# Designing a nanobody against a Microbacterium three-helix bundle protein

The target is a three-helix bundle dimerization domain-containing protein from Microbacterium.

Target sequence: MSATNPHDEYEALLYATERLLRRFPDVAEEAILQLIAGEVATFDHAKFRDYVPVLVEGRVRRQLQRTARGTAADTLLAS

Starting nanobody, numbered sequentially along the chain: DVQLVESGGGLVQPGGSLRLSCAASESFIRGYPMAWYRQGPGEQRELVAVIDDGGDAEYADSVKGRFTISRDNAKNMVYLLMSNLRPEDTAVYYCNRGKSAPWGQGTQVTVSS

Co-folded model of the target and the binder:
């Protein structure tokens, strides 16, 4: 059985949050939570929500990876 | 009711490539995230890849870097390009918008020497 409900989505988002916190330990927890909440909001009207946690995690991860790369590049150029 | 038609499966040698296709009615696919699942012998159906209606994609770790999901919204098509195929990729592949929606018949992929 694989029906999606709000409890399952919430639980999956908690695990996604944990993974993001472990992967980006230098980013403030509040910043990661705000990014997750912002991405979740883009799905407020979705009729099928099976993929919301995985898509949200991917979007936040890619956003954080781009920021880390940009920051490193800027630092390298300034030195 | 709504029908999905998966196609493009077949027998391929390890290291080979296949492109799967999923044709669905506009009402089934337009505006929804779509996904590919697979079910190997004696296994539960598992998520392989997902793509939202804007083209952002995510993949299971076991297929990252080898598989590419894409969609053509004008044609109501979803694709899965599978490269560097391995015997453990052998499964029936299914396309769907969510687990509670009707499933198609799937398309068999067999990777064998």
């Amino acid at each position: 059985m694989s029906a999606t409900n709000p409890h399952d989505e919430y639980e999956a988002l908690l695990y996604a949050t944990e993974r993001l916190l472990r992967r980006f330990p230098d980013v403030a927890e509040e910043a990661i939570l705000q990014l997750i909440a912002g991405e979740v909001a883009t799905f407020d009207h979705a009729k099928f929500r099976d993929y919301v946690p995985v898509l949200v995690e991917g979007r936040v991860r890619r956003q954080l990876q781009r920021t880390a790369r940009g920051t490193a590049a800027d630092t390298l150029l300034a030195s | 009711d709504v029908q999905l038609v998966e196609s493009g499966g077949g027998l391929v040698q390890p290291g080979g490539s296949l492109r799967l296709s999923c044709a669905a009615s506009e009402s089934f696919i337009r505006g929804y995230p779509m996904a590919w699942y697979r079910q190997g012998p004696g296994e539960q159906r598992e998520l392989v890849a997902v793509i939202d209606d804007g083209g952002d994609a995510e993949y299971a770790d076991s297929v990252k870097g080898r598989f590419t999901i894409s969609r053509d919204n004008a044609k109501n098509m979803v694709y899965l390009l599978m490269s560097n195929l391995r015997p453990e990729d052998t499964a029936v592949y299914y396309c769907n918008r969510g687990k509670s929606a009707p499933w198609g018949q799937g398309t068999q992929v067999t990777v064998s020497s």

Every structure and binding outcome here comes from prediction, and none has been measured.

## Variant 1: positions 58 and 100

Changing the binder's E to Q at position 58 and S to D at position 100 is expected to hurt. In the starting design, E58 in CDR2 lies against target V54 and G58 and forms salt bridges with R61 and R62, while S100 in CDR3 only grazes target F48. The variant cannot be placed reliably on the target. Losing the charge beside the arginines is a plausible cause, though either change could be responsible.

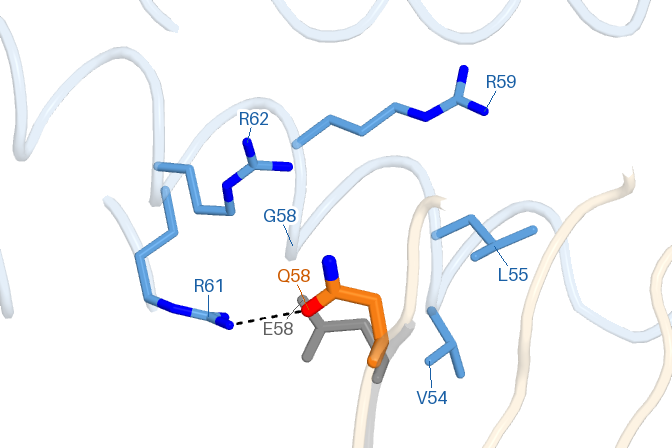
E to Q at position 58 near target V54, G58, R61 and R62, with the old side chain gray, the new one orange and target residues blue. Each close-up shows one of several predicted models, with close polar atoms joined by dashes; only those that persist from model to model count as bonds in the text.

## Variant 2: positions 35, 56 and 100

A to N at position 35, D to E at position 56 and S to T at position 100 give a poorer predicted binder. A35 in CDR1 rests against target Y51, where a larger, polar side chain may fit badly. D56 and S100 make only glancing contacts. With no dependable model of the new complex, the cause stays open.

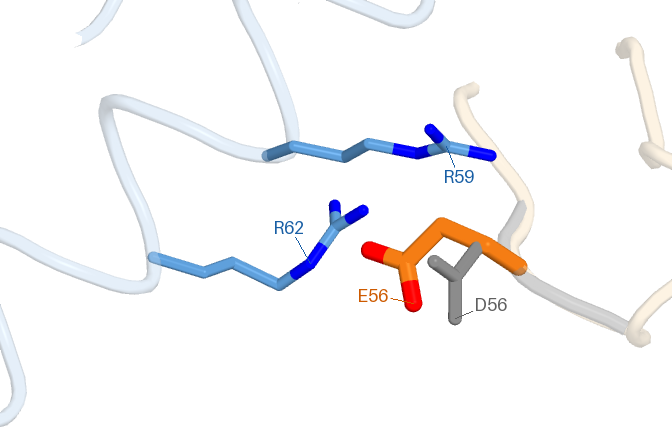
D to E at position 56 near target R59 and R62, with the variant laid onto the earlier design's pose.

## Variant 3: positions 33 and 50

With P to F at position 33 and V to M at position 50, predicted binding is reduced. Binder P33 in CDR1 and V50 in CDR2 both sit against target Y51 and L55. The replacements remain hydrophobic but are larger, and no clear binding pose emerges, which suggests limited room over this patch.

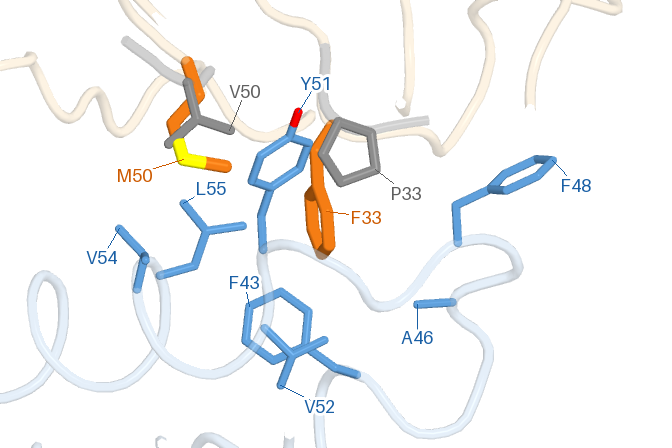
P to F at position 33 and V to M at position 50, around target Y51 and L55.

## Variant 4: positions 35, 50 and 58

The combination of A to F at position 35, V to F at position 50 and E to D at position 58 is predicted to be harmful. The pose is again uncertain. The new rings may crowd target Y51, which the smaller side chains touch, and aspartate may be too short to reach target R61 and R62 as glutamate does. The starting design remains the working design.

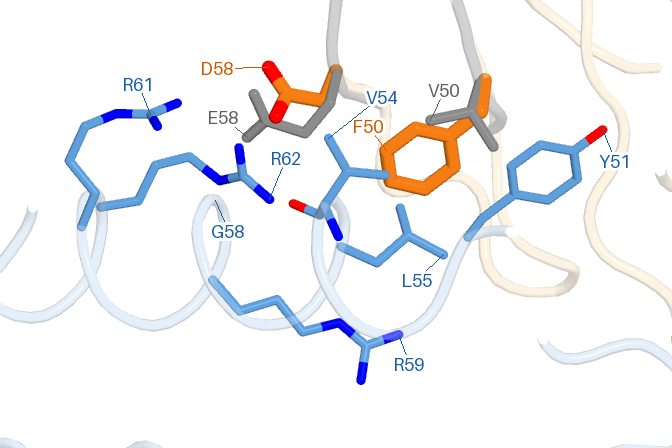
E to D at position 58 and V to F at position 50 near target Y51, L55, R61 and R62, laid onto the earlier design's pose.

## Variant 5: position 101

A to S at position 101 is expected to help. A101 in CDR3 lies against target F48, whereas serine only brushes it. A lighter contact does not explain the gain, although a small polar residue may suit the loop better. This variant becomes the working design.

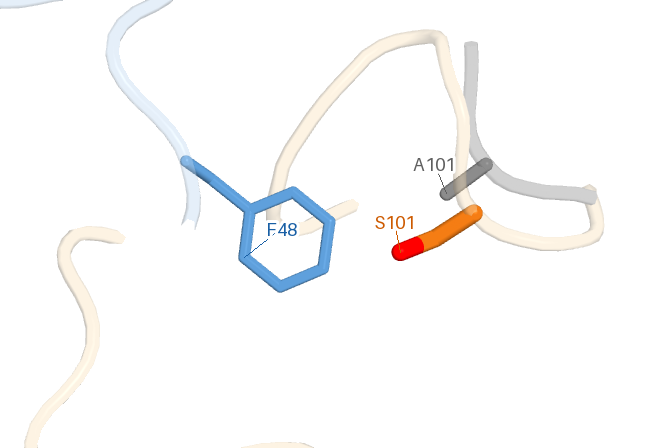
A to S at position 101 beside target F48.

## Variant 6: position 32

Y to W at position 32 makes a poorer predicted binder. Y32 in CDR1 leans on target K47 and F48, and with tryptophan the binder has no well-defined placement. The larger ring probably fits this edge of the site badly, though the loss of the hydroxyl could also matter.

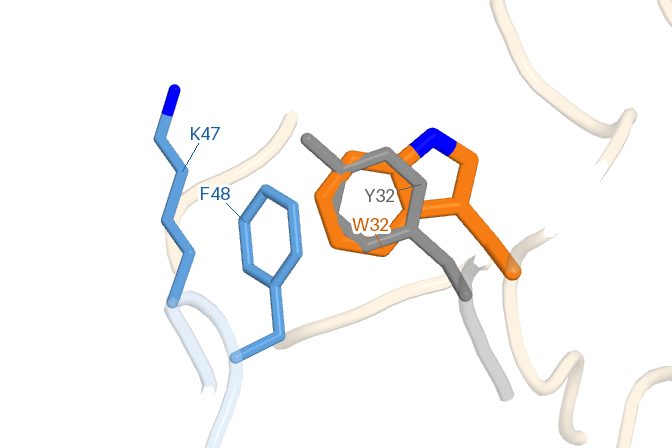
Y to W at position 32 beside target K47 and F48.

## Variant 7: position 101

Predicted binding is sharply reduced by S to P at position 101. Serine has little contact with target F48 to lose, yet the proline variant yields no trustworthy pose. Proline restricts the backbone and removes its amide hydrogen, so a distorted CDR3 is a reasonable guess.

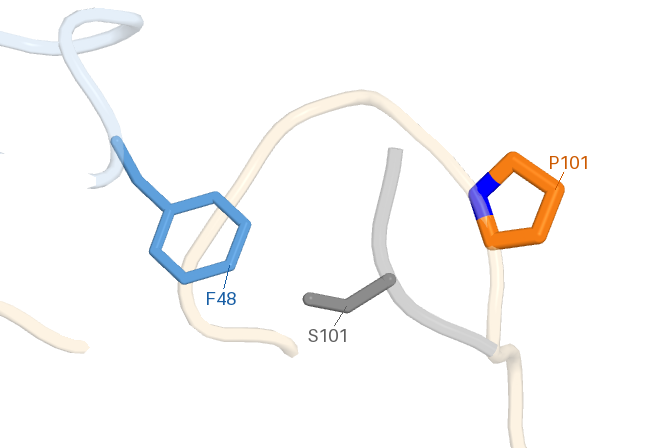
S to P at position 101 near target F48, with the variant laid onto the earlier design's pose.

## Variant 8: positions 32 and 33

Y to N at position 32 and P to A at position 33 produce a much better predicted binder. N32 keeps the contact with target F48 but gives up K47, and A33 keeps target Y51 but gives up L55. These lost contacts do not account for the gain. A slimmer, more flexible CDR1 may let the rest of the binder settle better, but neither change is tested alone. Both enter the working design.

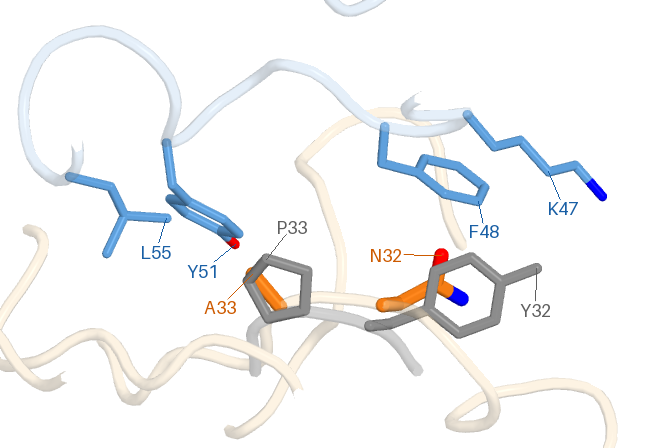
Y to N at position 32 and P to A at position 33, near target K47, F48, Y51 and L55.

## Variant 9: positions 29 and 56

After I to L at position 29 and D to E at position 56, predicted binding is essentially unchanged. Neither residue at position 29 engages the target consistently. In the working design, D56 in CDR2 now forms salt bridges with target R59 and R62, and E56 keeps only the one to R62. A backbone hydrogen bond from binder N96 to target Y51 also appears, perhaps offsetting that loss. The changes are not kept.

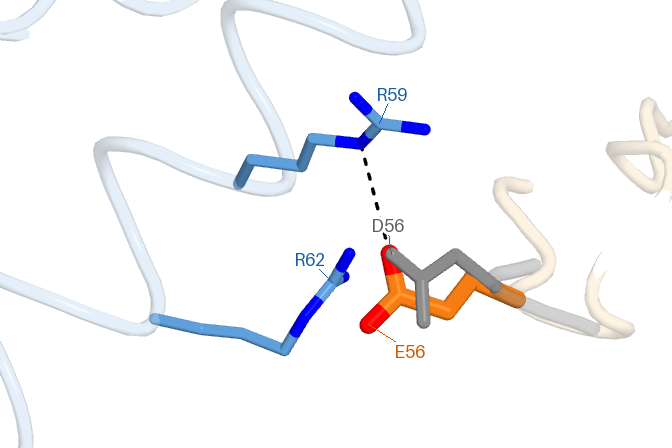
D to E at position 56 beside target R59 and R62.

## Variant 10: positions 57, 58 and 100

A to H at position 57, E to G at position 58 and S to Q at position 100 are expected to hurt badly. Glycine loses the salt bridges to target R61 and R62 and only skims the helix that E58 lies along. Binder D52 also loses target L55, and position 100 trades contact with target A3 for a faint one with T4.

H57 gains a backbone hydrogen bond to target R62, and binder L47 and V50 reach target V54, but these do not compensate. Removing E58 is the likeliest cause, in keeping with variants 1 and 4.

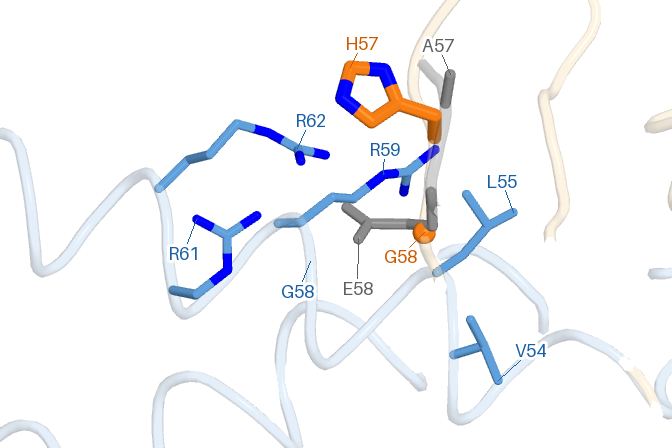
E to G at position 58 and A to H at position 57, near target V54, L55, R61 and R62.

## Variant 11: positions 57, 98 and 101

Predicted binding is reduced by A to V at position 57, G to D at position 98 and S to H at position 101. V57, like alanine, hardly meets target R62, and H101 loses the light touch on target F48. G98 in CDR3 sits loosely by target D50 and Y51, whereas D98 contacts F48. An acid close to target D50 may be unfavorable, or the loop may need glycine's flexibility.

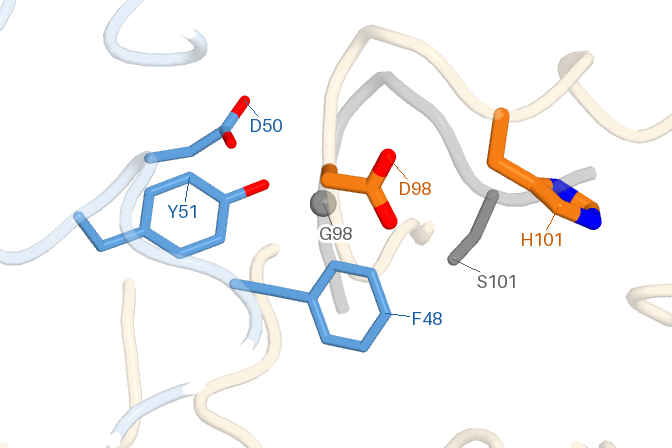
G to D at position 98 and S to H at position 101, near target F48, D50 and Y51.

## Variant 12: positions 35 and 98

A to S at position 35 with G to A at position 98 gives a far poorer predicted binder. S35 stays against target Y51 and adds a hydrogen bond to it, and A98 contacts target F48. Elsewhere, binder D56 loses its salt bridge to target R62. Even a methyl group at position 98 may shift the binder, although placing a hydroxyl at position 35 could carry its own cost.

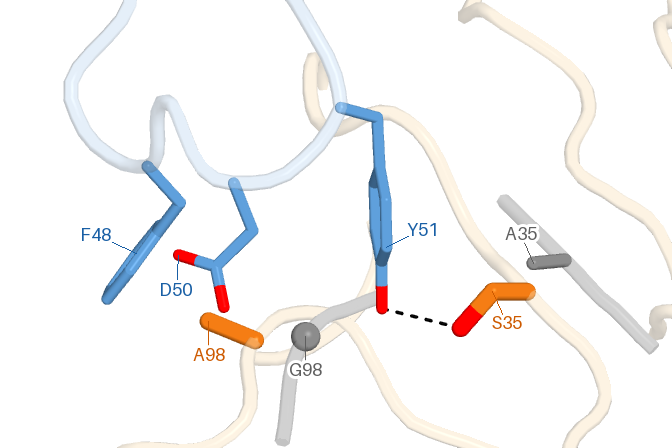
G to A at position 98 and A to S at position 35, near target F48, D50 and Y51.

## Variant 13: positions 32, 52 and 99

Together, N to D at position 32, D to T at position 52 and K to V at position 99 are predicted to be very harmful. D32 only grazes target K47 and F48, loosening the contact N32 has with F48. T52 stays on target L55 but lacks the salt bridge to R59. V99 retains the backbone hydrogen bond to target D50 and touches S2, while binder N96 gains a backbone hydrogen bond to target Y51. Any of the changes could contribute to the loss.

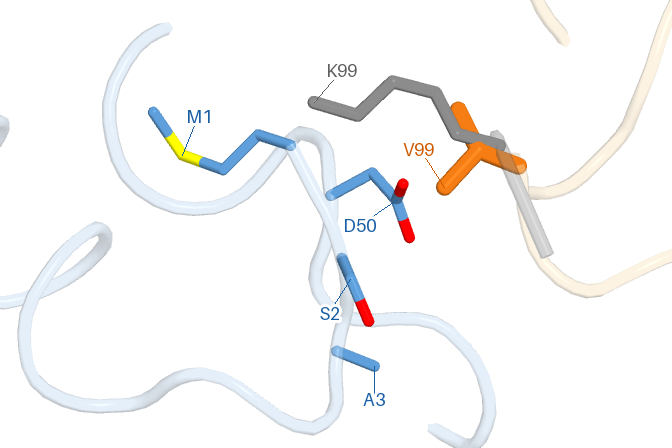
K to V at position 99 near target M1, S2, A3 and D50.

## Variant 14: positions 56, 59 and 99

Predicted binding is improved by D to E at position 56, Y to M at position 59 and K to Q at position 99. E56 preserves the salt bridges to target R59 and R62, and binder position 59 has no lasting contact before or after. Q99 keeps the backbone hydrogen bond to target D50 and adds a side-chain one. That bond is the most visible explanation, especially as E56 brings no gain in variant 9, but it is not isolated. All three changes join the working design.

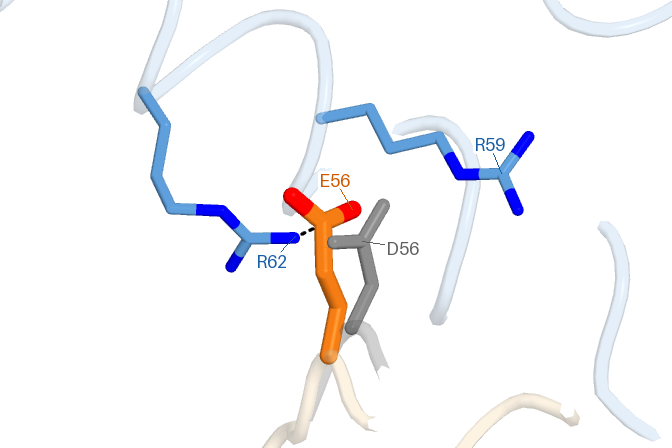
D to E at position 56 between target R59 and R62.

## Variant 15: positions 97 and 98

R to L at position 97 and G to H at position 98 are expected to hurt greatly. Leucine, like arginine, lies against target F48. In the working design G98 makes a backbone hydrogen bond to target Y51, which H98 exchanges for contact with F48 and D50 and a hydrogen bond to D50.

Binder N32 gains hydrogen bonds to the backbone of target K47 and F48, and A33 gains contact with Y51, so the outcome is poor despite new contacts. Every variant replacing G98 fares worse, suggesting a need for glycine, though the loss of R97 may matter too.

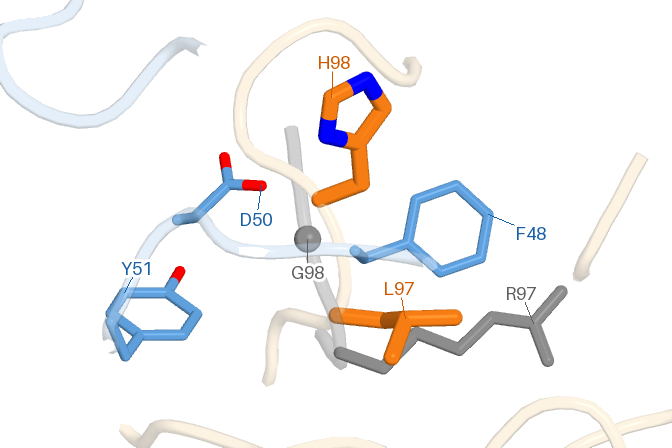
G to H at position 98 and R to L at position 97, near target F48, D50 and Y51.

## Variant 16: positions 30, 52 and 54

The set of R to S at position 30, D to N at position 52 and G to D at position 54 is predicted to be harmless, with no clear gain. Binder positions 30 and 54 stay out of regular contact. N52 holds on to target L55 without the salt bridge to R59, while binder E56 settles against R59 and Q99 loses its side-chain hydrogen bond to target D50. The salt bridge from position 52 thus looks dispensable here, so it may not explain variant 13. The working design stays as it is.

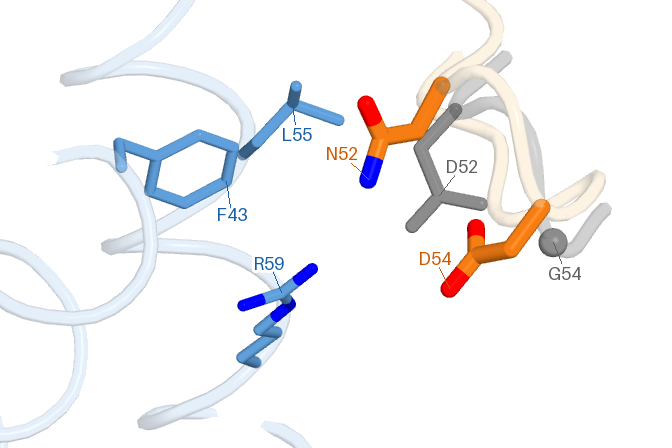
D to N at position 52 and G to D at position 54, near target F43, L55 and R59.

## Variant 17: position 99

Q to F at position 99 yields a far poorer predicted binder. The backbone hydrogen bond to target D50 survives, but the side-chain one is gone. Since variant 16 loses that bond at no net cost, the larger problem may be a bulky hydrophobic group beside a carboxylate. Valine at this position also belongs to a much poorer variant.

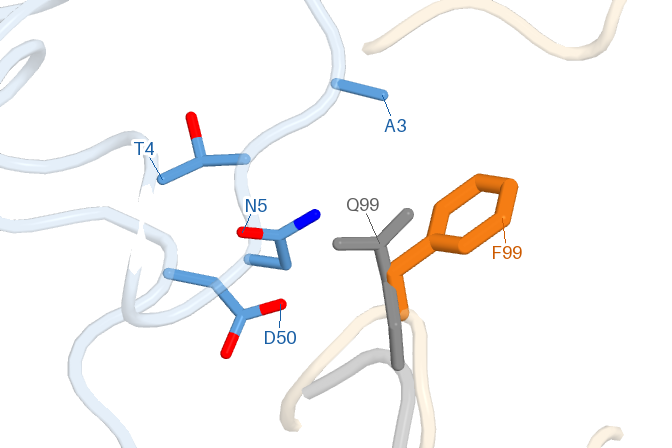
Q to F at position 99 near target A3, T4, N5 and D50.

## What the predictions favor

The best design overall is variant 14, a far better predicted binder than the start, with a confidently modelled interface. It carries N32, A33, E56, M59, Q99 and S101.

Final sequence: DVQLVESGGGLVQPGGSLRLSCAASESFIRGNAMAWYRQGPGEQRELVAVIDDGGEAEMADSVKGRFTISRDNAKNMVYLLMSNLRPEDTAVYYCNRGQSSPWGQGTQVTVSS

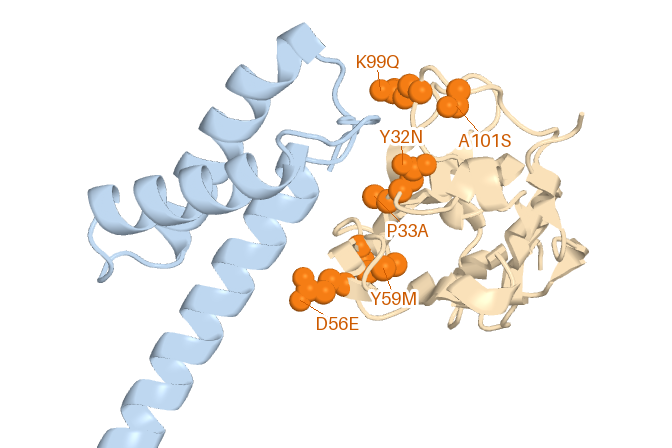
The final complex, with the target pale blue, the binder pale orange and the side chains that differ from the start as orange spheres.

Target Y51 is the center of the site. Binder A35, Y37, L47 and V50 surround it, Y37 hydrogen bonds to it, and V50 and D52 cover target L55. The predictions favor compact side chains at binder positions 33, 35 and 50, and small neutral ones at 32 and 101, although much of this evidence comes from combined changes.

Target R59, R61 and R62 call for acidic partners. Glutamate is favored at binder position 58, either acid serves at 56, and position 52 appears to tolerate asparagine.

Along the target loop, the favored CDR3 has R97 against F48, glycine at 98 with its backbone bonded to Y51, and a polar residue such as glutamine at 99 facing D50. The changes to avoid are extra bulk around target F48 and Y51, replacement of binder E58 or G98, a hydrophobic residue at 99, and proline at 101.